User: The target is the Brassica serine/threonine-protein kinase BSK: MNLCRRKNKSTDSFEEWMEEVKDIQEVRKHGDQAFLEQDFETAIHCYSQFIDSRRTVYPSVYARRSLCYLFCNQPDRALYDGMIAQEVFPDWPTAFYLQSVALYIQIKYDHLILLIL

The starting antibody Fv, numbered sequentially along each chain, is: VH: DVQLQESGPSLVKPSQTLSLTCSVTGDSITRRTWSWIRKFPGNRLEYMGYVTLLSYSGYNPSLKSRISITRDTSKNQYYLDLNSVTTEDTATYYCANLFGSYWGQGTLVTVSA VL: DIVLTQSPATLSVTPGNSVSLSCRASQSVGRWLHWYQQKSHESPRLLIKYASERVSGIPSRFRGRGRGTRFRLSINSVETEDFGMYFCQQLYEPPTTFGGGTKLEIK

Modelled complex:
Amino acid sequence: MNLCRRKNKSTDSFEEWMEEVKDIQEVRKHGDQAFLEQDFETAIHCYSQFIDSRRTVYPSVYARRSLCYLFCNQPDRALYDGMIAQEVFPDWPTAFYLQSVALYIQIKYDHLILLIL
Amino acid sequence: DVQLQESGPSLVKPSQTLSLTCSVTGDSITRRTWSWIRKFPGNRLEYMGYVTLLSYSGYNPSLKSRISITRDTSKNQYYLDLNSVTTEDTATYYCANLFGSYWGQGTLVTVSA
Amino acid sequence: DIVLTQSPATLSVTPGNSVSLSCRASQSVGRWLHWYQQKSHESPRLLIKYASERVSGIPSRFRGRGRGTRFRLSINSVETEDFGMYFCQQLYEPPTTFGGGTKLEIK
């Protein structure tokens, strides 16, 4: 079952709504599995689909996607997800740590660019 | 009970640097991402950039060569410097947090000879 | 950059009637769409976050809906205090961008 893909169909019945909710939960599970297998590009895709489909903001999903972005060498996107997580749950240590790691990578890249010039 | 207040000159000459201060009360500046946003005549809003953890700043690419956003944690203030201004930089300038739940009152800055 | 297109540019309404304001994104922003109200000589006021979550203290006549590329802000039974500018903002990716606004005015 390809849970990261959504069909373009009407959802005006309770049965269709319940299937959509189950599909969304399965998207999260597939993201978590991809994360454990270190397939961070797939994990990003699945977590992004989960985020886009949910009415509730889940800071833990943003934290996982942030970490995936770090492993995929996208520290700017990782920083933004950390900033979002912080805005939703102020004082959450994980959000601060993820932002700090992203900034460390950003500073290192900027320093390296200056050395090459 | 977070409050933001912009301060700075209301008139700046072309080619000069526009410098504004946002004073924050009711929360530590170190605990949030803080932004500058401007509203042009004609009611168009533009997000200019932010300063966040470890005083790191991110900028709108359209402004990246001219803009600097910094903070001073001991004064609980953050700043906007916009270099080489033209009359097209005439706008009301606002400070706000990233998600826009707190805004300053805004300060009109006019750029004219 | 993600372009947000708001329509109509101006909406004239008699108090007591209901209105719906549109915001369309040039690419999907999921639910990362905020709505602001700005009255004359005031700062923007956050009404709706994450497409549909009403901010504490905002009257229930304001309702946000949508996800992806199409969003609407509804105001049921418009009151005289509701007239002013309305802006959408995407926070899906940097640079965050605003729509061009809809002016809600008395008919």

All structures and binding effects discussed here are predicted by computation rather than measured.

What happens with VH L54V plus VL P94R?

Advisor: VH Leu54 rests against target Leu103, and VL Pro94 against target Tyr80. The mutant is a far poorer predicted binder. It has no reliable pose, and neither mutation can be singled out.

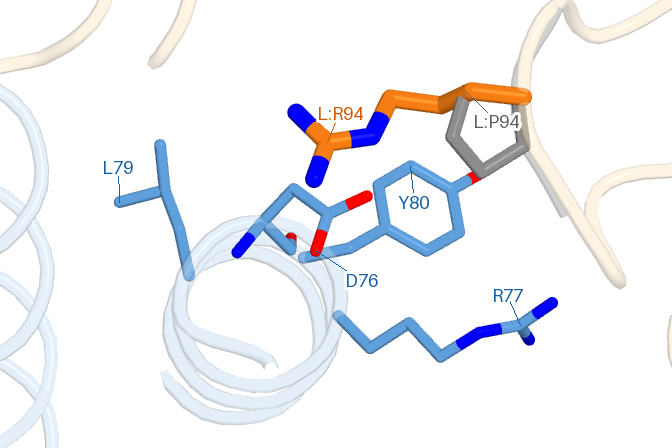
VL P94R is overlaid on the earlier pose near target Asp76, Arg77, Leu79 and Tyr80, with the old side chain gray, the new one orange and the target blue. Each close-up shows one of several predicted models, with close polar atoms joined by dashes; some don't hold up in repeat predictions, and the text doesn't count them.

User: What about VL T96L?

Advisor: VL Thr96 has no consistent contact with the target. The mutation is expected to help, and it is carried forward. Leucine reaches target Tyr80, probably giving the aromatic ring a nonpolar surface that the short, polar threonine cannot supply.

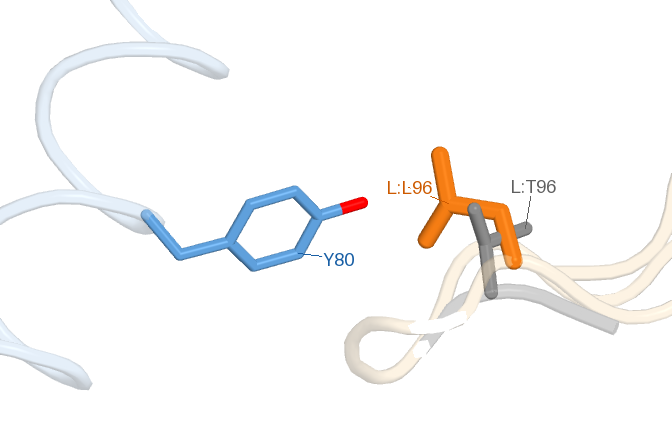
VL T96L is shown beside target Tyr80.

User: And VH F99W?

Advisor: VH Phe99 lies against target Ile84 and Glu87. Tryptophan is a predicted loss. It keeps both partners, but neighboring contacts shift, and VH Thr33 loses target Met83. The larger ring may nudge the surrounding loops out of place.

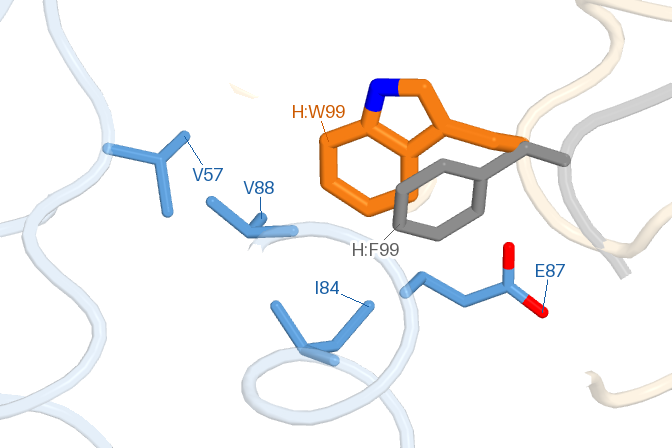
VH F99W appears with target Val57, Ile84, Glu87 and Val88.

User: How does VH F99D fare with VL P94H?

Advisor: These replace the residues touching target Ile84 and Glu87, and target Tyr80, respectively. The pair is predicted to be very harmful. No dependable pose emerges. Aspartate might be repelled by target Glu87, but its effect cannot be separated from the histidine's.

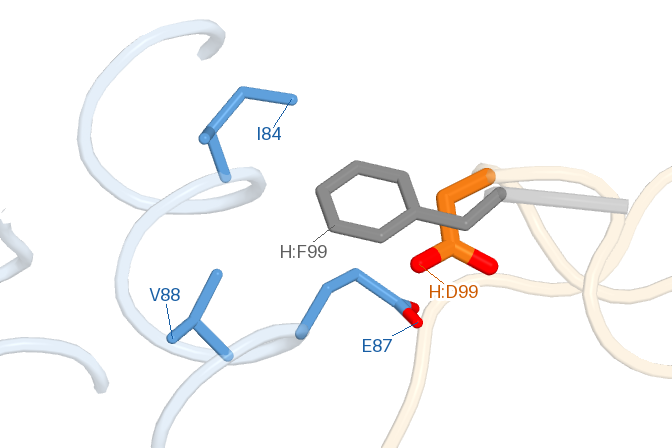
VH F99D is drawn with target Ile84, Glu87 and Val88.

User: What does the charge reversal VL R31D do?

Advisor: VL Arg31 leans on target Arg54 and Arg55, close to the latter's positive charge. The reversal is predicted to diminish binding. Aspartate only grazes target Arg54, which suggests that arginine's reach is worth more here than a complementary charge on a short side chain.

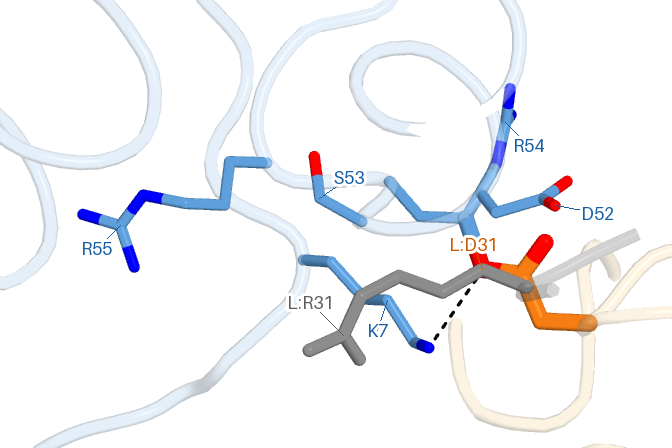
VL R31D is shown near target Asp52, Ser53, Arg54 and Arg55.

User: What about VH T33I?

Advisor: VH Thr33 touches target Met83. Isoleucine is a predicted gain and joins VL Leu96 in the best design so far. It keeps that contact, adds target Gln86 and forms a backbone hydrogen bond to target Glu87. It probably fills the space better while preserving threonine's branched shape.

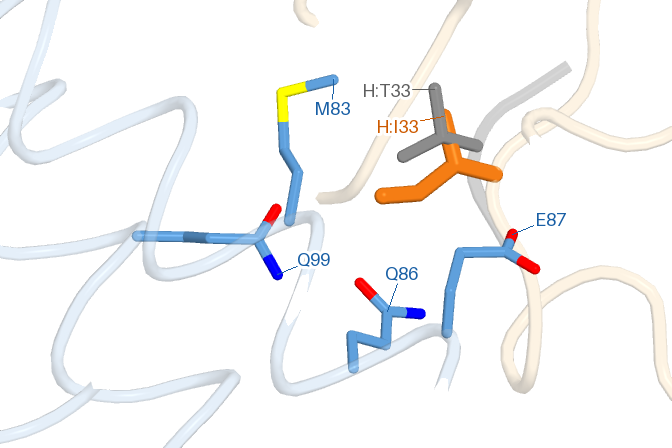
VH T33I sits among target Met83, Gln86, Glu87 and Gln99.

User: And VH Y50F together with VH F99K?

Advisor: VH Tyr50 contacts target Met83, while VH Phe99 covers target Ile84 and Glu87. The combination is expected to hurt badly. VH Phe50 retains its partner, but VH Lys99 keeps only target Glu87. Lost hydrophobic cover over target Ile84 is a plausible cause, though the missing tyrosine hydroxyl could contribute.

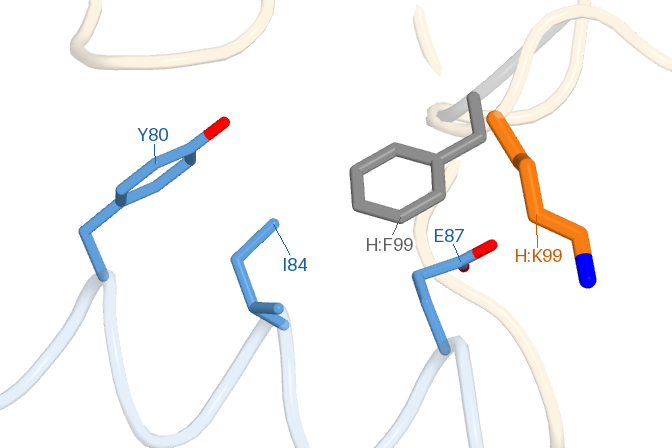
VH F99K appears with target Tyr80, Ile84 and Glu87.

User: What happens with VL L91G?

Advisor: VL Leu91 hydrogen-bonds to target Tyr80 through its backbone. The mutant is a poorer predicted binder. That bond survives, but polar links elsewhere to target Arg77, Glu87 and Gln99 disappear. Glycine may loosen a loop that helps position both chains.

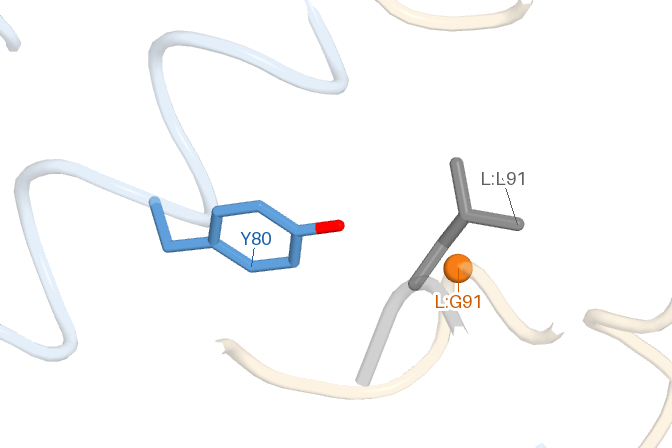
VL L91G is drawn beside target Tyr80.

User: And VL L91M?

Advisor: The leucine's contact is again its backbone bond to target Tyr80. Methionine is a large predicted loss. The bond persists, while VH Thr52 loses its hydrogen bond to target Gln99, as it does in the glycine mutant. Leucine's shape may support the interface indirectly, but the contacts do not explain so large an effect.

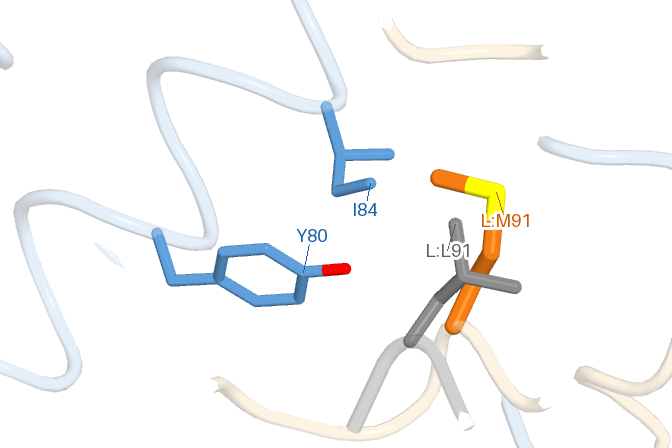
VL L91M is shown with target Tyr80 and Ile84.

User: How about VH Y56L?

Advisor: VH Tyr56 lies across target Leu79 and Leu103. Leucine is predicted to diminish binding sharply. The mutant cannot be placed with confidence, but a broad ring presumably spans these two residues in a way that a smaller aliphatic side chain cannot.

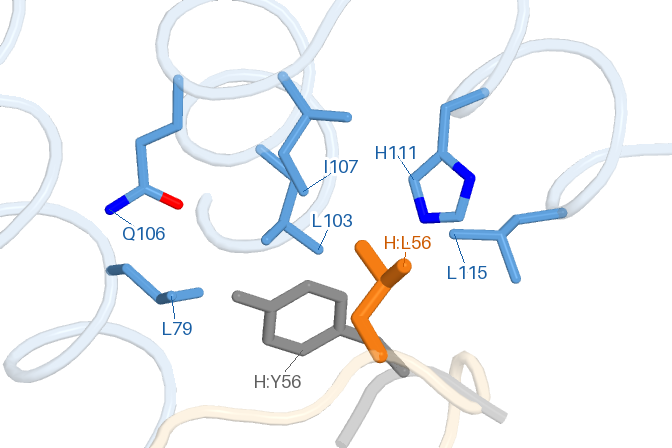
VH Y56L appears near target Leu79, Leu103, Gln106 and Ile107.

User: What does the reversion VL L96T do?

Advisor: VL Leu96 presses against target Tyr80. Restoring threonine is predicted to be very harmful. It hardly reaches the tyrosine, which supports the idea that nonpolar contact here matters.

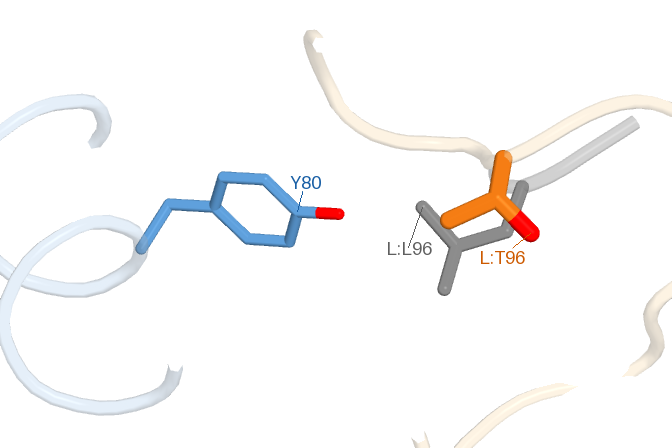
VL L96T is shown next to target Tyr80.

User: And VH T52S?

Advisor: VH Thr52 forms a hydrogen bond with target Gln99. Serine is expected to hurt. Despite keeping a hydroxyl, it only brushes that glutamine, and VH Leu53 loses contact with it too. Threonine's methyl group probably helps orient the hydroxyl.

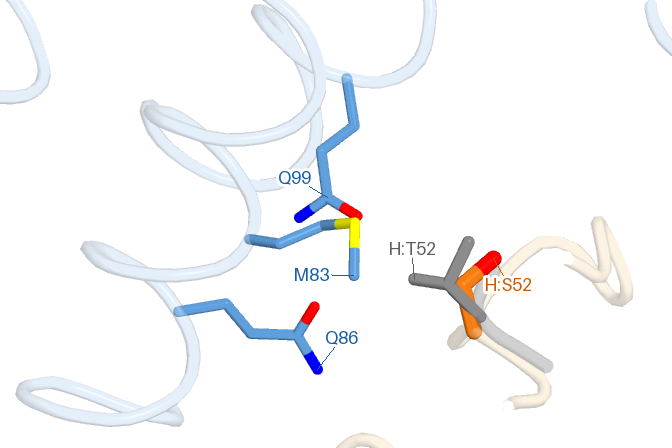
VH T52S is drawn with target Met83, Gln86 and Gln99.

User: What about VH I33M with VH Y50M?

Advisor: Both original residues touch target Met83, and VH Ile33 also engages target Gln86 and Glu87. This is a much poorer predicted binder. Both methionines still reach target Met83, but the backbone bond from VH position 33 to target Glu87 is gone, as is the bond from VH Thr52 to target Gln99. Flexible side chains may hold this region less precisely, though either mutation could be responsible.

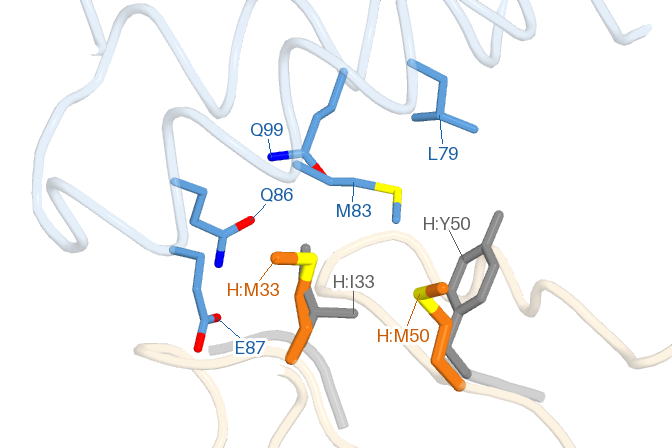
VH I33M and VH Y50M appear with target Leu79, Met83, Gln86, Glu87 and Gln99.

User: How does VH R31N plus VH Y56M turn out?

Advisor: On the target, VH Arg31 makes a salt bridge with Asp91, touches Pro90 and has a backbone bond to Gln86, while VH Tyr56 covers Leu79 and Leu103. The pair is a large predicted loss. No trustworthy pose is available, and the cause could be the missing charge, the missing ring or both.

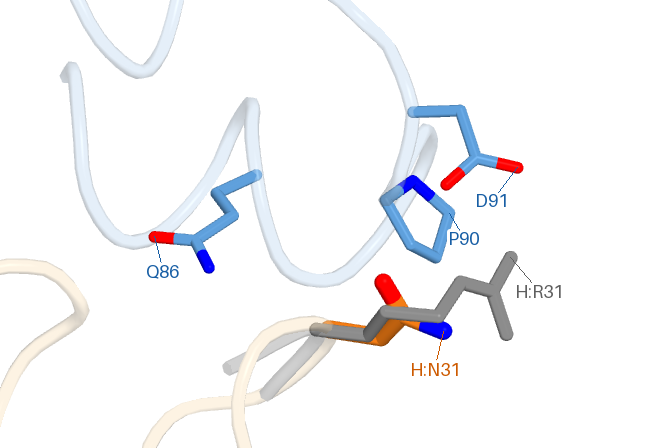
VH R31N is shown near target Gln86, Pro90 and Asp91.

User: What does VL L96W do?

Advisor: VL Leu96 rests on target Tyr80. Tryptophan is expected to hurt. It hydrogen-bonds to that tyrosine and reaches target Met83, but VL Pro94 loses target Tyr80 and VL Glu93 loses target Arg77, perhaps through crowding. A medium-sized nonpolar side chain seems to suit this position.

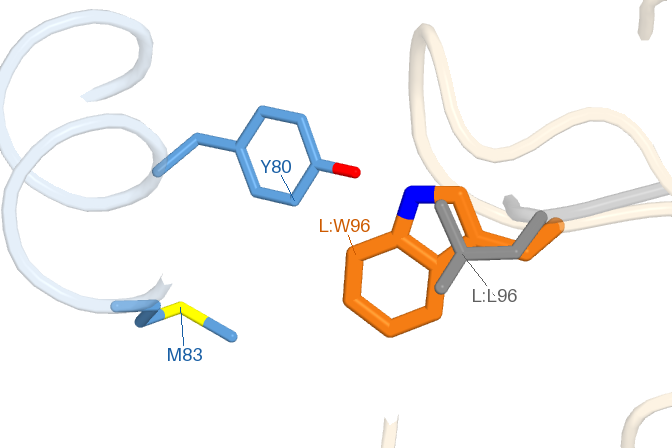
VL L96W appears with target Tyr80 and Met83.

User: And VL Y92R?

Advisor: VL Tyr92 just skims target Tyr80. Arginine is predicted to be harmless but no real improvement, so it is not kept. It forms a salt bridge with target Asp52, but sits near target Arg65, and VL Glu93 loses its bridge to target Arg77. These effects may cancel.

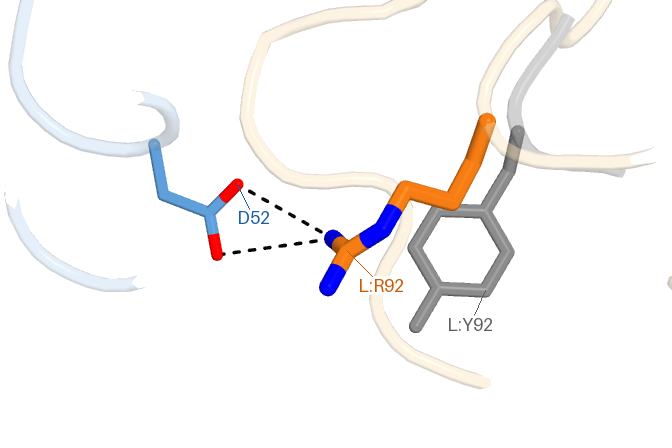
VL Y92R is drawn beside target Asp52.

User: What happens with VH L53I and VL W32L?

Advisor: VH Leu53 touches target Phe96 and Gln99. VL Trp32 contacts target Val57, Tyr62 and Ile84, and hydrogen-bonds to that tyrosine. The pair is predicted to boost binding over the best design so far, and both mutations are kept.

VH Ile53 adds target Ser100 and Leu103 to its partners, whereas VL Leu32 scarcely reaches those of the tryptophan. Elsewhere, VH Thr52 meets target Met83 and VH Phe99 gains a backbone bond to target Glu87. A closer VH fit may outweigh the lost VL contacts, but neither mutation is tested alone.

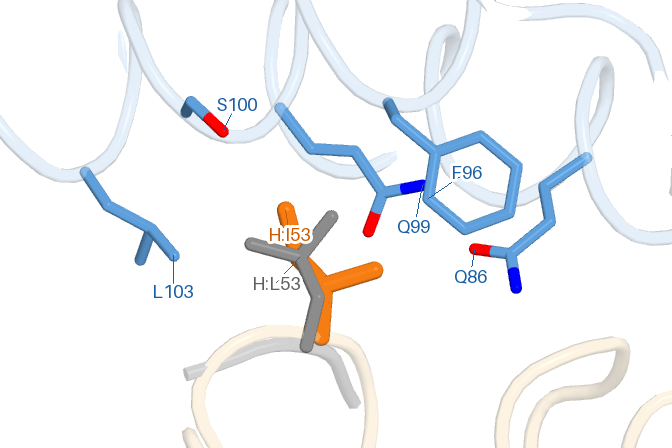
VH L53I sits among target Gln86, Phe96, Gln99, Ser100 and Leu103.

User: Which design is best overall?

Advisor: The one carrying VH T33I, VH L53I, VL W32L and VL T96L is a far better predicted binder than the start, with a confidently modelled interface. Its sequence is: VH: DVQLQESGPSLVKPSQTLSLTCSVTGDSITRRIWSWIRKFPGNRLEYMGYVTILSYSGYNPSLKSRISITRDTSKNQYYLDLNSVTTEDTATYYCANLFGSYWGQGTLVTVSA VL: DIVLTQSPATLSVTPGNSVSLSCRASQSVGRLLHWYQQKSHESPRLLIKYASERVSGIPSRFRGRGRGTRFRLSINSVETEDFGMYFCQQLYEPPLTFGGGTKLEIK

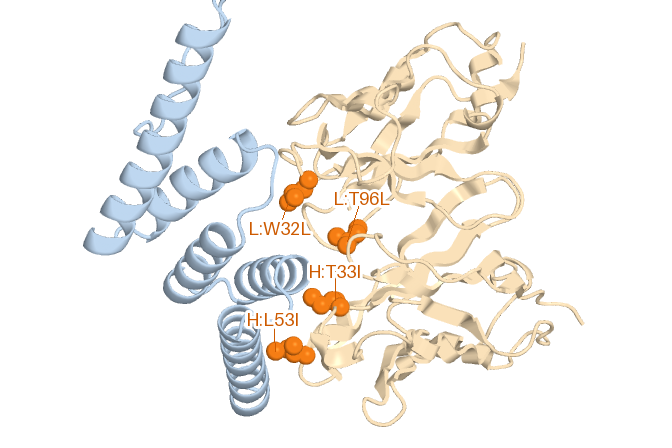
The whole complex shows the target in pale blue and the binder in pale orange, with side chains that differ from the start as orange spheres.

User: What does this target want from a binder?

Advisor: The predictions favor branched nonpolar side chains at three sites: VL Leu96 on target Tyr80, VH Ile33 on target Met83 and Gln86, and, with less certain credit, VH Ile53 on target Phe96 and Leu103. They also favor aromatic rings, with VH Tyr56 over target Leu79 and Leu103 and VH Phe99 against target Ile84. The modelled polar anchors are VH Thr52 to target Gln99, VH Arg31 to target Asp91, and VH Asn97 and nearby backbone groups to target Glu87.

The predictions argue for keeping VL Leu91 and VL Arg31, and against tryptophan at VH position 99 or VL position 96. Charge at VH position 99 and replacement of VL Pro94 also look unfavorable, though that evidence comes only from double mutants.